The target was RNA 2',3'-cyclic phosphodiesterase from Hymenobacteraceae.

Target sequence: MQDTVRLFVAAPLPEALKVYLDEARQEYTDDAVRHIPVQNLHLTLYFIGNVPVQEQGSIRETLRQVAQKHQPFTLELEQLEPGPKARLPRLVWARFRPNAAFTHLSQELTQVLSPTPPRQEKFIPHVTVCRFRKEGTVPRHLSIVAPVTEVLYPVNTLALWKSTLGSPHPVYSVLEEFPLGGE

Starting minibinder sequence: GEYPYKLEKKDGYYLLIFEQYNGATIEVILPEKDKAAQELIKELKKLYKENDEYDEELYLNAIKEYARSQ

Predicted complex (target, then binder):
Amino acid sequence: MQDTVRLFVAAPLPEALKVYLDEARQEYTDDAVRHIPVQNLHLTLYFIGNVPVQEQGSIRETLRQVAQKHQPFTLELEQLEPGPKARLPRLVWARFRPNAAFTHLSQELTQVLSPTPPRQEKFIPHVTVCRFRKEGTVPRHLSIVAPVTEVLYPVNTLALWKSTLGSPHPVYSVLEEFPLGGE
Amino acid sequence: GEYPYKLEKKDGYYLLIFEQYNGATIEVILPEKDKAAQELIKELKKLYKENDEYDEELYLNAIKEYARSQ
């Protein structure tokens, strides 16, 4: 059977945050840096991967149940920076301050959706905004871009996303949204 | 460049270590003589060689497909 779909659980970004991130990431303009299409920006909660199409129903019901148990929360943008490690950057991400509600939600999603629970230490809330080209020279002296005034990301819903092959970028679509708190 | 995963050779198996961007780490035992494990290692190397940027989801997908098949 070859009917599979590639899925992940993520929160979509408010439009104001997309505008801010698109402007802030202009600091990272270089031949070796590819900006993620704005419509593809997201806050990943859990990557599911390829599953048989017939498993979508149980996944959606699981997500509905998890969403009902968690309240909306607000993330605080810390900064944009090369990452995940400064010595060997592979991307630029917008990193948000540690947040207990985000961690608890991500932990539960991992526990209910993972066939083999991974070794888990912490969950860093982040939005990838650029990727570095492997064949290009990674820019040196990449800067940190910190917000001048507080930038908030209210998270009121989680969503099931589908990823399909596309060129030059994958095509992401939101299959269903699940309001936090069961609403 | 450097692979976005680690393979540690042990006696009779490889230990695959994959650190996700969010800080979670996946460790998978890949028996040296297991055909599915050999195919995963081959696929991970292919993902690295054939893509011009680093997308952790491609690696996670391959690792999770292996884990489900076990």

Every structure and every effect on binding described here was predicted by computation, not measured.

The first mutant combined Thr25→Trp in the binder's third strand with Glu57→Leu in its second helix. It was disfavored by the calculation. Thr25 had rested against target Arg119 and formed a backbone hydrogen bond with it, whereas tryptophan only grazed target Pro118. Leu57 still met target Phe47 but, lacking a polar side chain, gave up the hydrogen bond to target Tyr172. Either loss could have mattered. The starting design remained the template, the best design so far and the basis for the next mutant.

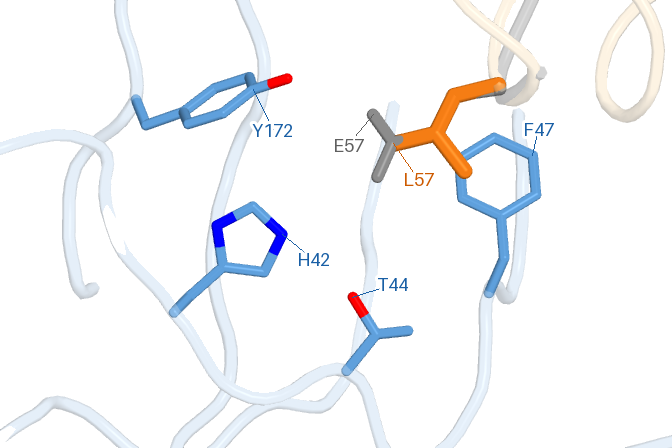
Glu57→Leu beside target His42, Thr44, Phe47 and Tyr172, with the old side chain gray, the new one orange and target residues blue. Only one of the repeated predictions is pictured each time, with dashes for its possible hydrogen bonds; the text follows the consensus of the predictions, so the two can differ.

Ala24→Thr and Thr25→Ile, neighbors in the third strand, were together favored by the calculation. Ala24 had lain against target Gln120; threonine instead met target Pro118 and hydrogen-bonded to the backbone of target Lys122. Ile25 kept the backbone pairing with target Arg119, extended it to Gln120 and packed against both. The strand probably fitted this target loop more fully, though neither mutation could be credited alone. This mutant became the template.

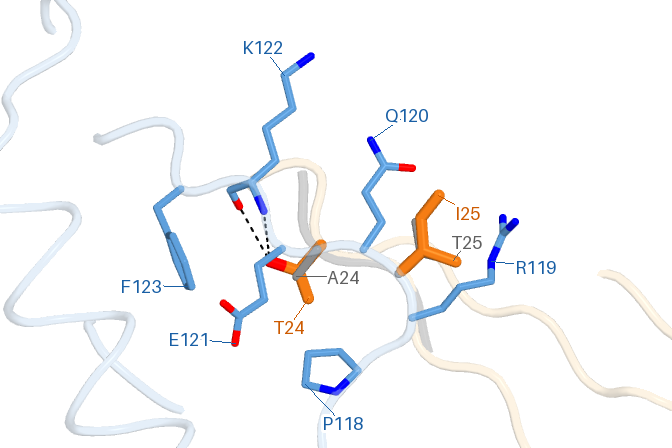
Ala24→Thr and Thr25→Ile along target residues Pro118 to Phe123.

The calculation strongly disfavored Tyr3→Asp, in the binder's N-terminal loop, paired with Asn61→Met in the second helix. Position 3 only brushed target Arg90 in either form. Asn61 had touched target Arg6, Phe47 and Asn50 and hydrogen-bonded to the Asn50 backbone; methionine, lacking the amide, merely lay against target Arg6 and Gly49. Binder Asn22 also lost its backbone bond to target Ile124, so the damage may have spread beyond the mutated sites.

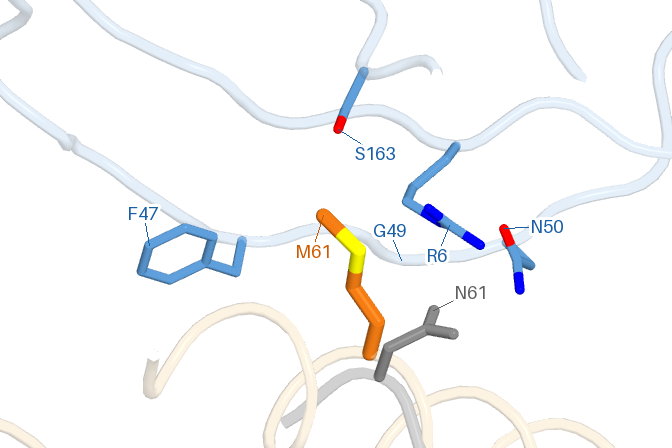
Asn61→Met among target Arg6, Phe47, Gly49 and Asn50.

Tyr21→Asp, in the loop before the third strand, was favored by the calculation. Tyrosine had contacted target Pro84, Leu91 and His126, while aspartate kept only Pro84. Elsewhere, binder Asp55 regained contact with target Arg131. The contacts did not clearly explain the gain, but a short side chain may have been easier to accommodate than the ring. Asp21 was carried forward in the template.

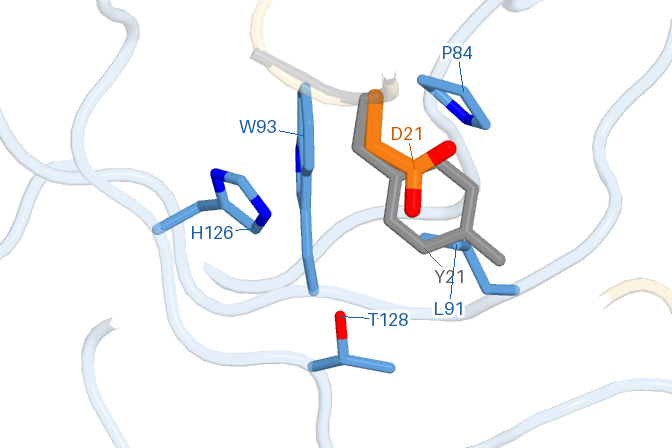
Tyr21→Asp near target Pro84, Leu91, Trp93 and His126.

Near the end of the second helix, Ser69→Ala was neither favored nor disfavored. Neither residue made lasting contact with the target, so removing the hydroxyl presumably cost the interface nothing. The template kept serine.

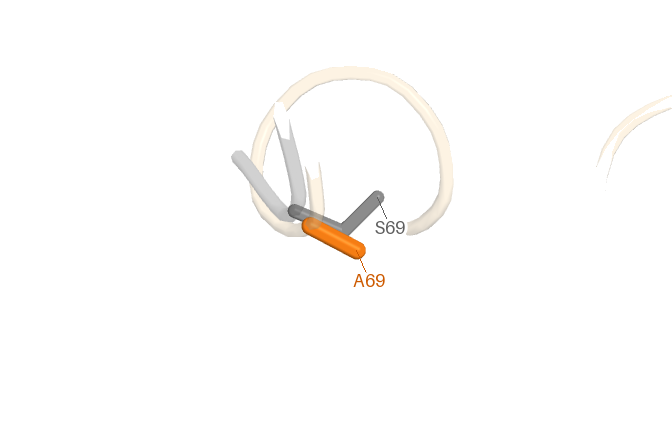
Ser69→Ala, with no target residue near enough to draw.

The calculation was also indifferent to Glu53→Gln, in the loop between the binder's helices. Glutamate had formed a salt bridge with target Arg34. Glutamine replaced it with a hydrogen bond, stayed against target Arg34 and Arg131, and bonded to the backbone of target Pro168. Binder Asp52 took up a salt bridge with that same Arg34, perhaps compensating for the missing charge. The mutation was not kept.

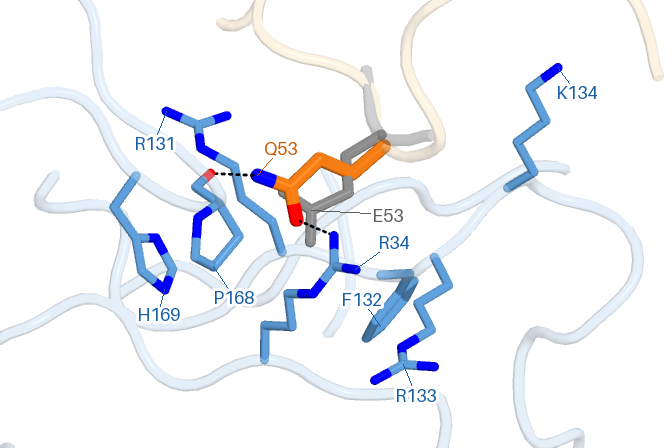
Glu53→Gln with target Arg34, Arg131 and Pro168 among the surrounding residues.

A mutant carrying Gly23→Glu and Ile25→Val, both in the third strand, was heavily disfavored. Position 23 had little contact before or after. Val25, however, lay against target Phe123 and no longer paired with the backbone of target Arg119 and Gln120, while binder Thr24 lost its hold on target Pro118 and Lys122. The strand seemed to have shifted. Glycine allows backbone shapes that other residues resist, so its replacement was a plausible cause, but it was not tested alone.

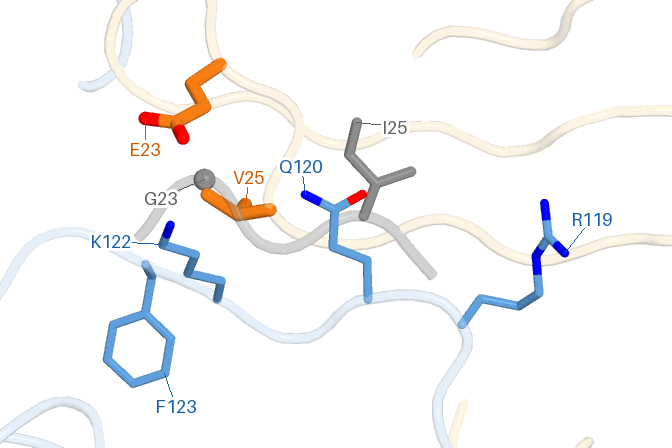
Gly23→Glu and Ile25→Val beside target Arg119, Gln120, Lys122 and Phe123.

Asn51→Trp, in the loop between the helices, was strongly disfavored by the calculation. The backbone of Asn51 had hydrogen-bonded to target Lys134, which tryptophan scarcely reached; the backbone of binder Lys49 bonded to that lysine instead. So small an exchange did not explain so large a penalty. The bulky ring may have suited the loop's shape poorly.

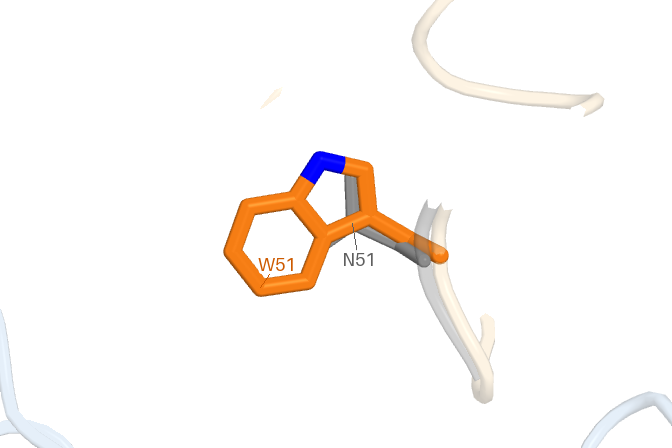
Asn51→Trp, with no target residue close enough to appear.

Asp21→Val, in the loop before the third strand, came with Arg68→Ile, late in the second helix. The calculation had no real preference between this mutant and the template, which was retained. Valine added target Leu91, Trp93 and His126 to the Pro84 contact, a natural setting for a nonpolar group. Arg68 had only skimmed target Ile48, Asn50 and Val51, and isoleucine made no stable contact. Unless the mutations offset each other, position 21 apparently did not need a negative charge.

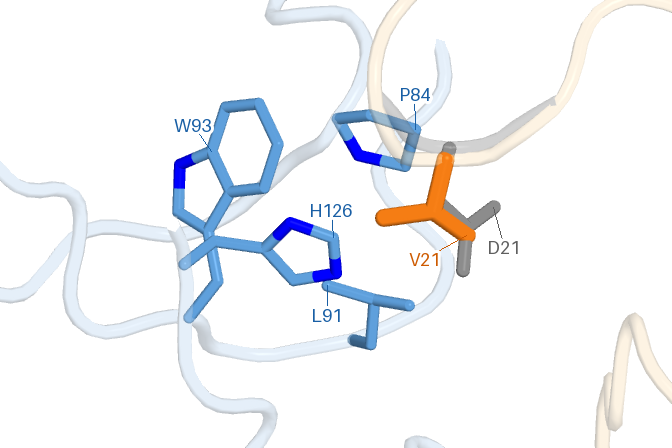
Asp21→Val among target Pro84, Leu91, Trp93 and His126.

Next to that position, the binder loop mutation Asn22→Val was disfavored by a wide margin. Asparagine had leaned on target Phe123 and paired its backbone with target Ile124. Valine touched target Pro84, Trp93, Lys122 and Ile124 but lost the pairing. Bonds from binder Thr24 to target Lys122 and from binder Ile25 to target Gln120 also disappeared, although binder Gly23 gained one to target Glu121. Being β-branched, valine may have resisted a backbone conformation that asparagine adopted readily.

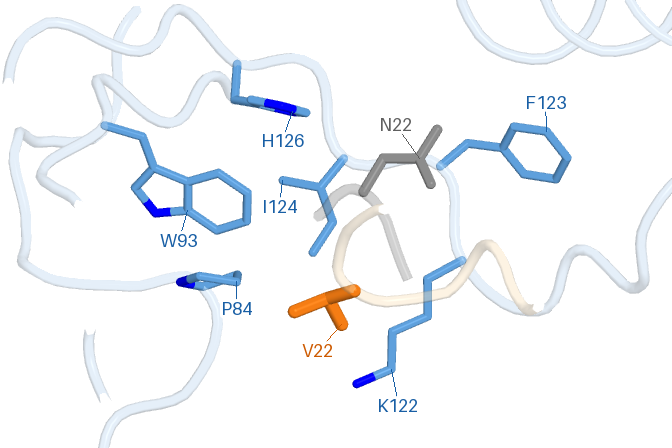
Asn22→Val near target Pro84, Trp93, Lys122, Phe123 and Ile124.

The loop mutations Asp21→Glu and Glu53→Asp changed side-chain length while preserving charge, and the calculation disfavored the pair. Glu21 left target Pro84 for Leu91, hydrogen-bonded to target His126 and Thr128, and formed a salt bridge with target Arg131. Asp53 kept the salt bridge to target Arg34 but no longer packed against it. The contacts offered no clear explanation, although new polar bonds do not always repay the cost of taking a charged group out of water.

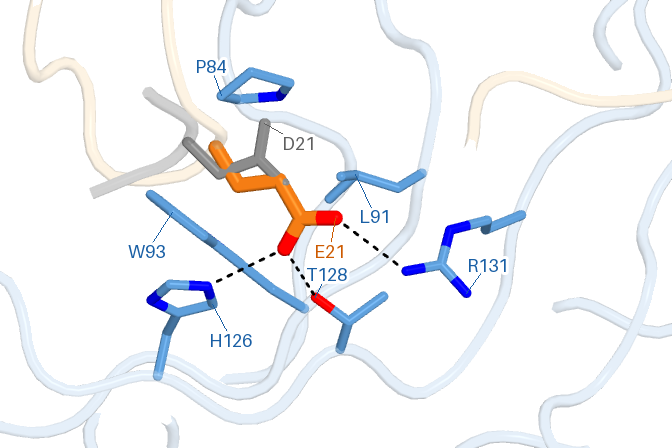
Asp21→Glu with target Pro84, Leu91, His126, Thr128 and Arg131.

Gly23→Ser in the third strand, together with Tyr54→Gln between the helices, was strongly disfavored. Ser23 gained a backbone bond to target Lys122, but binder Thr24 lost its own bond there and its contact with target Pro118. Tyr54 had lain against target Arg90 and bonded through its backbone to target Arg131; glutamine hardly engaged either. Both sites could have contributed, and once again a mutant lacking Gly23 had loosened Thr24.

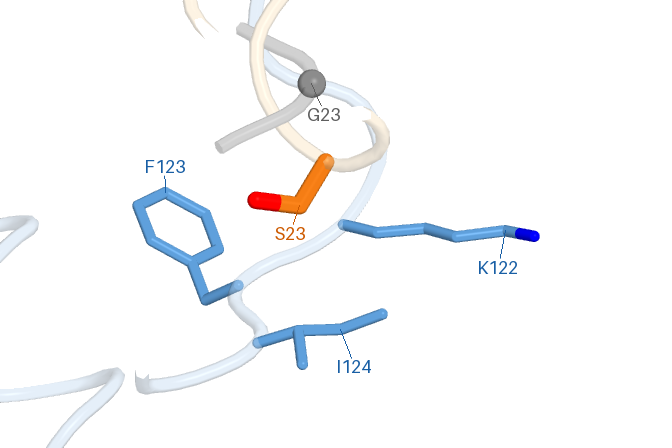
Gly23→Ser beside target Lys122, Phe123 and Ile124.

Ile25→Asn and Ile26→Glu made the third strand more polar and were disfavored by the calculation. Asn25 lost the backbone pairing with target Arg119 and Gln120, and Glu26 gave up isoleucine's slight contact with target Pro118. Binder Thr24 also lost its bond to target Lys122. Isoleucine supports strand conformations well, so replacing both may have unsettled this edge of the binder.

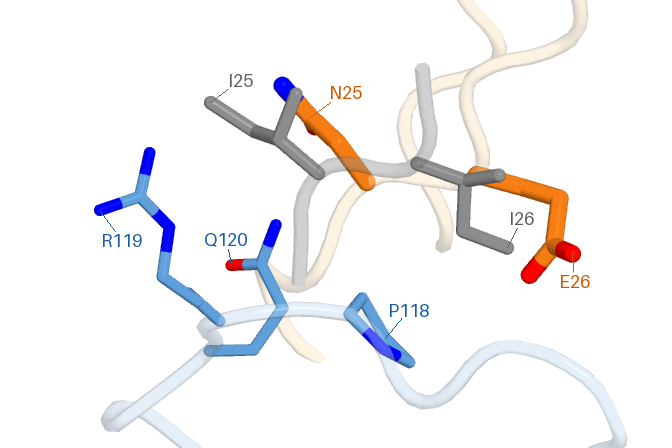
Ile25→Asn and Ile26→Glu near target Pro118, Arg119 and Gln120.

Ile25→Ser, alone in the same strand, was neither favored nor disfavored. Serine preserved the backbone pairing with target Arg119 and Gln120 and exchanged isoleucine's packing against Gln120 for a hydrogen bond to its backbone. This suggested that the main chain mattered more at position 25 than a hydrophobic side chain did. Ile25 stayed in the template.

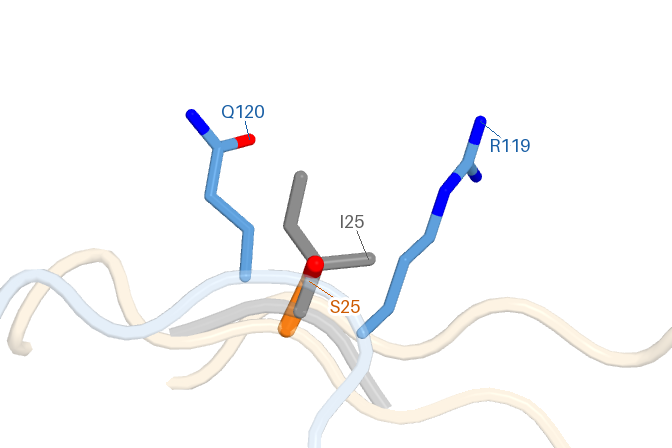
Ile25→Ser beside target Arg119 and Gln120.

In the second helix, the calculation disfavored Glu57→Trp combined with Leu60→Phe. Both original residues had rested against target Phe47, and both replacements still did, with tryptophan also reaching target Phe8, His42 and Thr44. Broader aromatic contact therefore did not translate into better predicted binding, possibly because the rings crowded this surface.

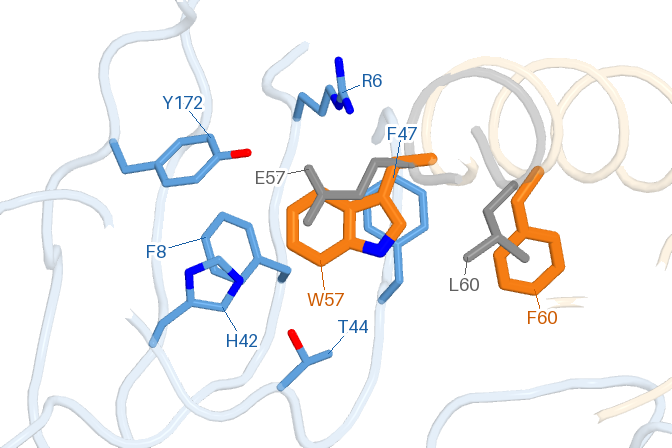
Glu57→Trp and Leu60→Phe with target Phe8, His42, Thr44 and Phe47.

Leu60→Phe on its own was likewise disfavored. Phenylalanine met target Phe47 as leucine had, but binder Ile25 lost its backbone pairing with target Arg119 and Gln120. The larger ring may have altered how the binder sat. That loss had not appeared in the preceding double mutant, however, so it could not explain both results. The template kept Leu60.

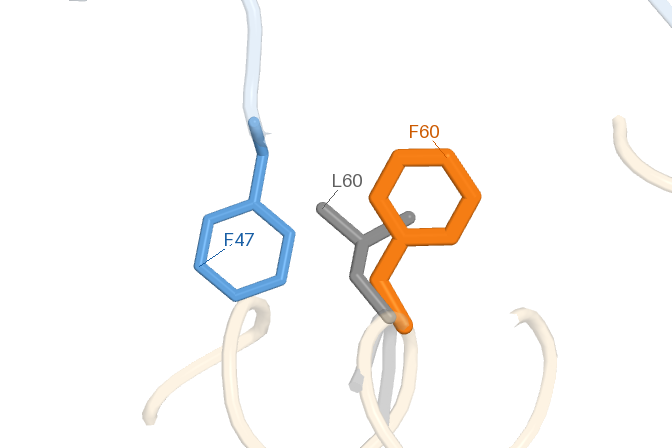
Leu60→Phe next to target Phe47.

Glu2→Gln, in the N-terminal loop, made little difference to the calculation and was not adopted. Glutamate had only glancing contact with target Leu88 and Arg90, and glutamine with Arg90 alone. The charge apparently contributed little at this fringe of the interface.

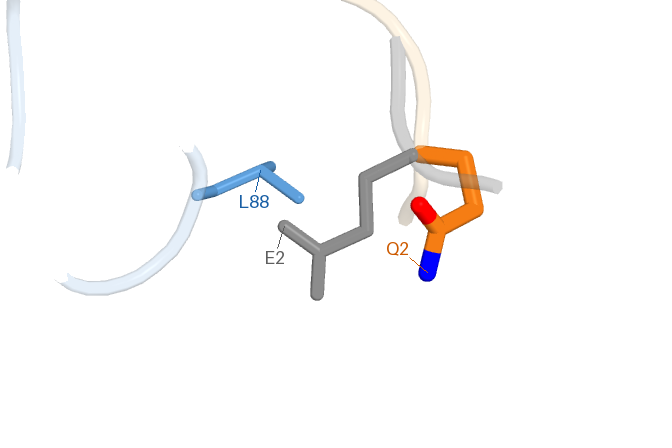
Glu2→Gln near target Leu88.

Lys64→His, in the second helix, was favored by the calculation. Lysine had hydrogen-bonded to target Tyr46 and lain against Phe47. Histidine settled against target Tyr46 and Pro115 and hydrogen-bonded to the backbone of target Phe47 and Ile48. Its compact ring probably suited the site by offering a flat surface and polar nitrogens together. Binder Ala67 and Arg68 gained contact with target Thr116 and Pro115, respectively, and binder Asn22 added a backbone bond to target Phe123. This mutant became the template.

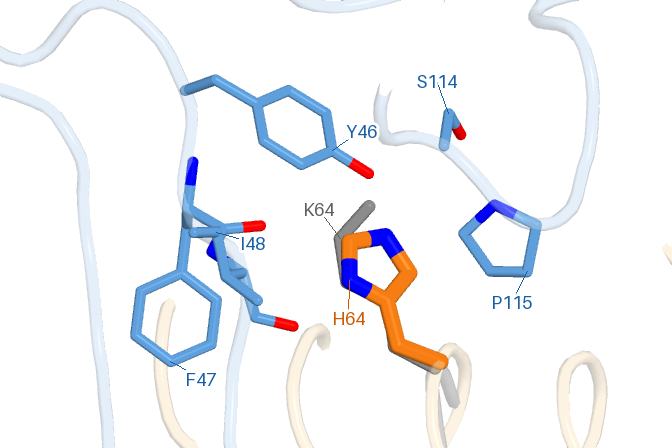
Lys64→His among target Tyr46, Phe47, Ile48 and Pro115.

The best design overall thus carried Tyr21→Asp, Ala24→Thr, Thr25→Ile and Lys64→His. The calculation strongly favored it over the starting design, and its interface was predicted with confidence.

Final sequence: GEYPYKLEKKDGYYLLIFEQDNGTIIEVILPEKDKAAQELIKELKKLYKENDEYDEELYLNAIHEYARSQ

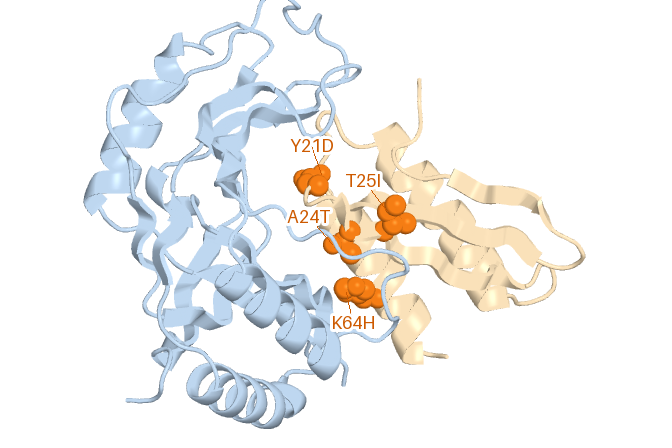
The final complex, with the target pale blue, the binder pale orange and the side chains that differ from the start shown as orange spheres.

Taken together, the predictions favored a binder whose residues 22 to 25 followed the target loop from Pro118 to Ile124 and hydrogen-bonded to its backbone. That arrangement went with Asn22, Gly23, Thr24 and a residue 25 that preserved the pairing, whether isoleucine or serine. At binder position 21, a short side chain beside target Pro84 appeared preferable. On the second helix, the favored design placed Glu57, Leu60 and Asn61 around target Phe47, with the Asn61 amide and the His64 ring bonding to the target backbone. Between the helices, it kept Asn51 by target Lys134, Tyr54 against target Arg90, and acidic residues facing target Arg34, Arg131 and Arg133, although glutamine was tolerated at binder position 53.

The clearest things to avoid in the binder were valine at 22, tryptophan at 51 and phenylalanine at 60, each disfavored alone. Replacements of Gly23, Tyr54, Glu57 or Asn61 were disfavored only in pairs, making those warnings less certain. In general, the predictions favored preserving backbone hydrogen bonds over adding side-chain bulk.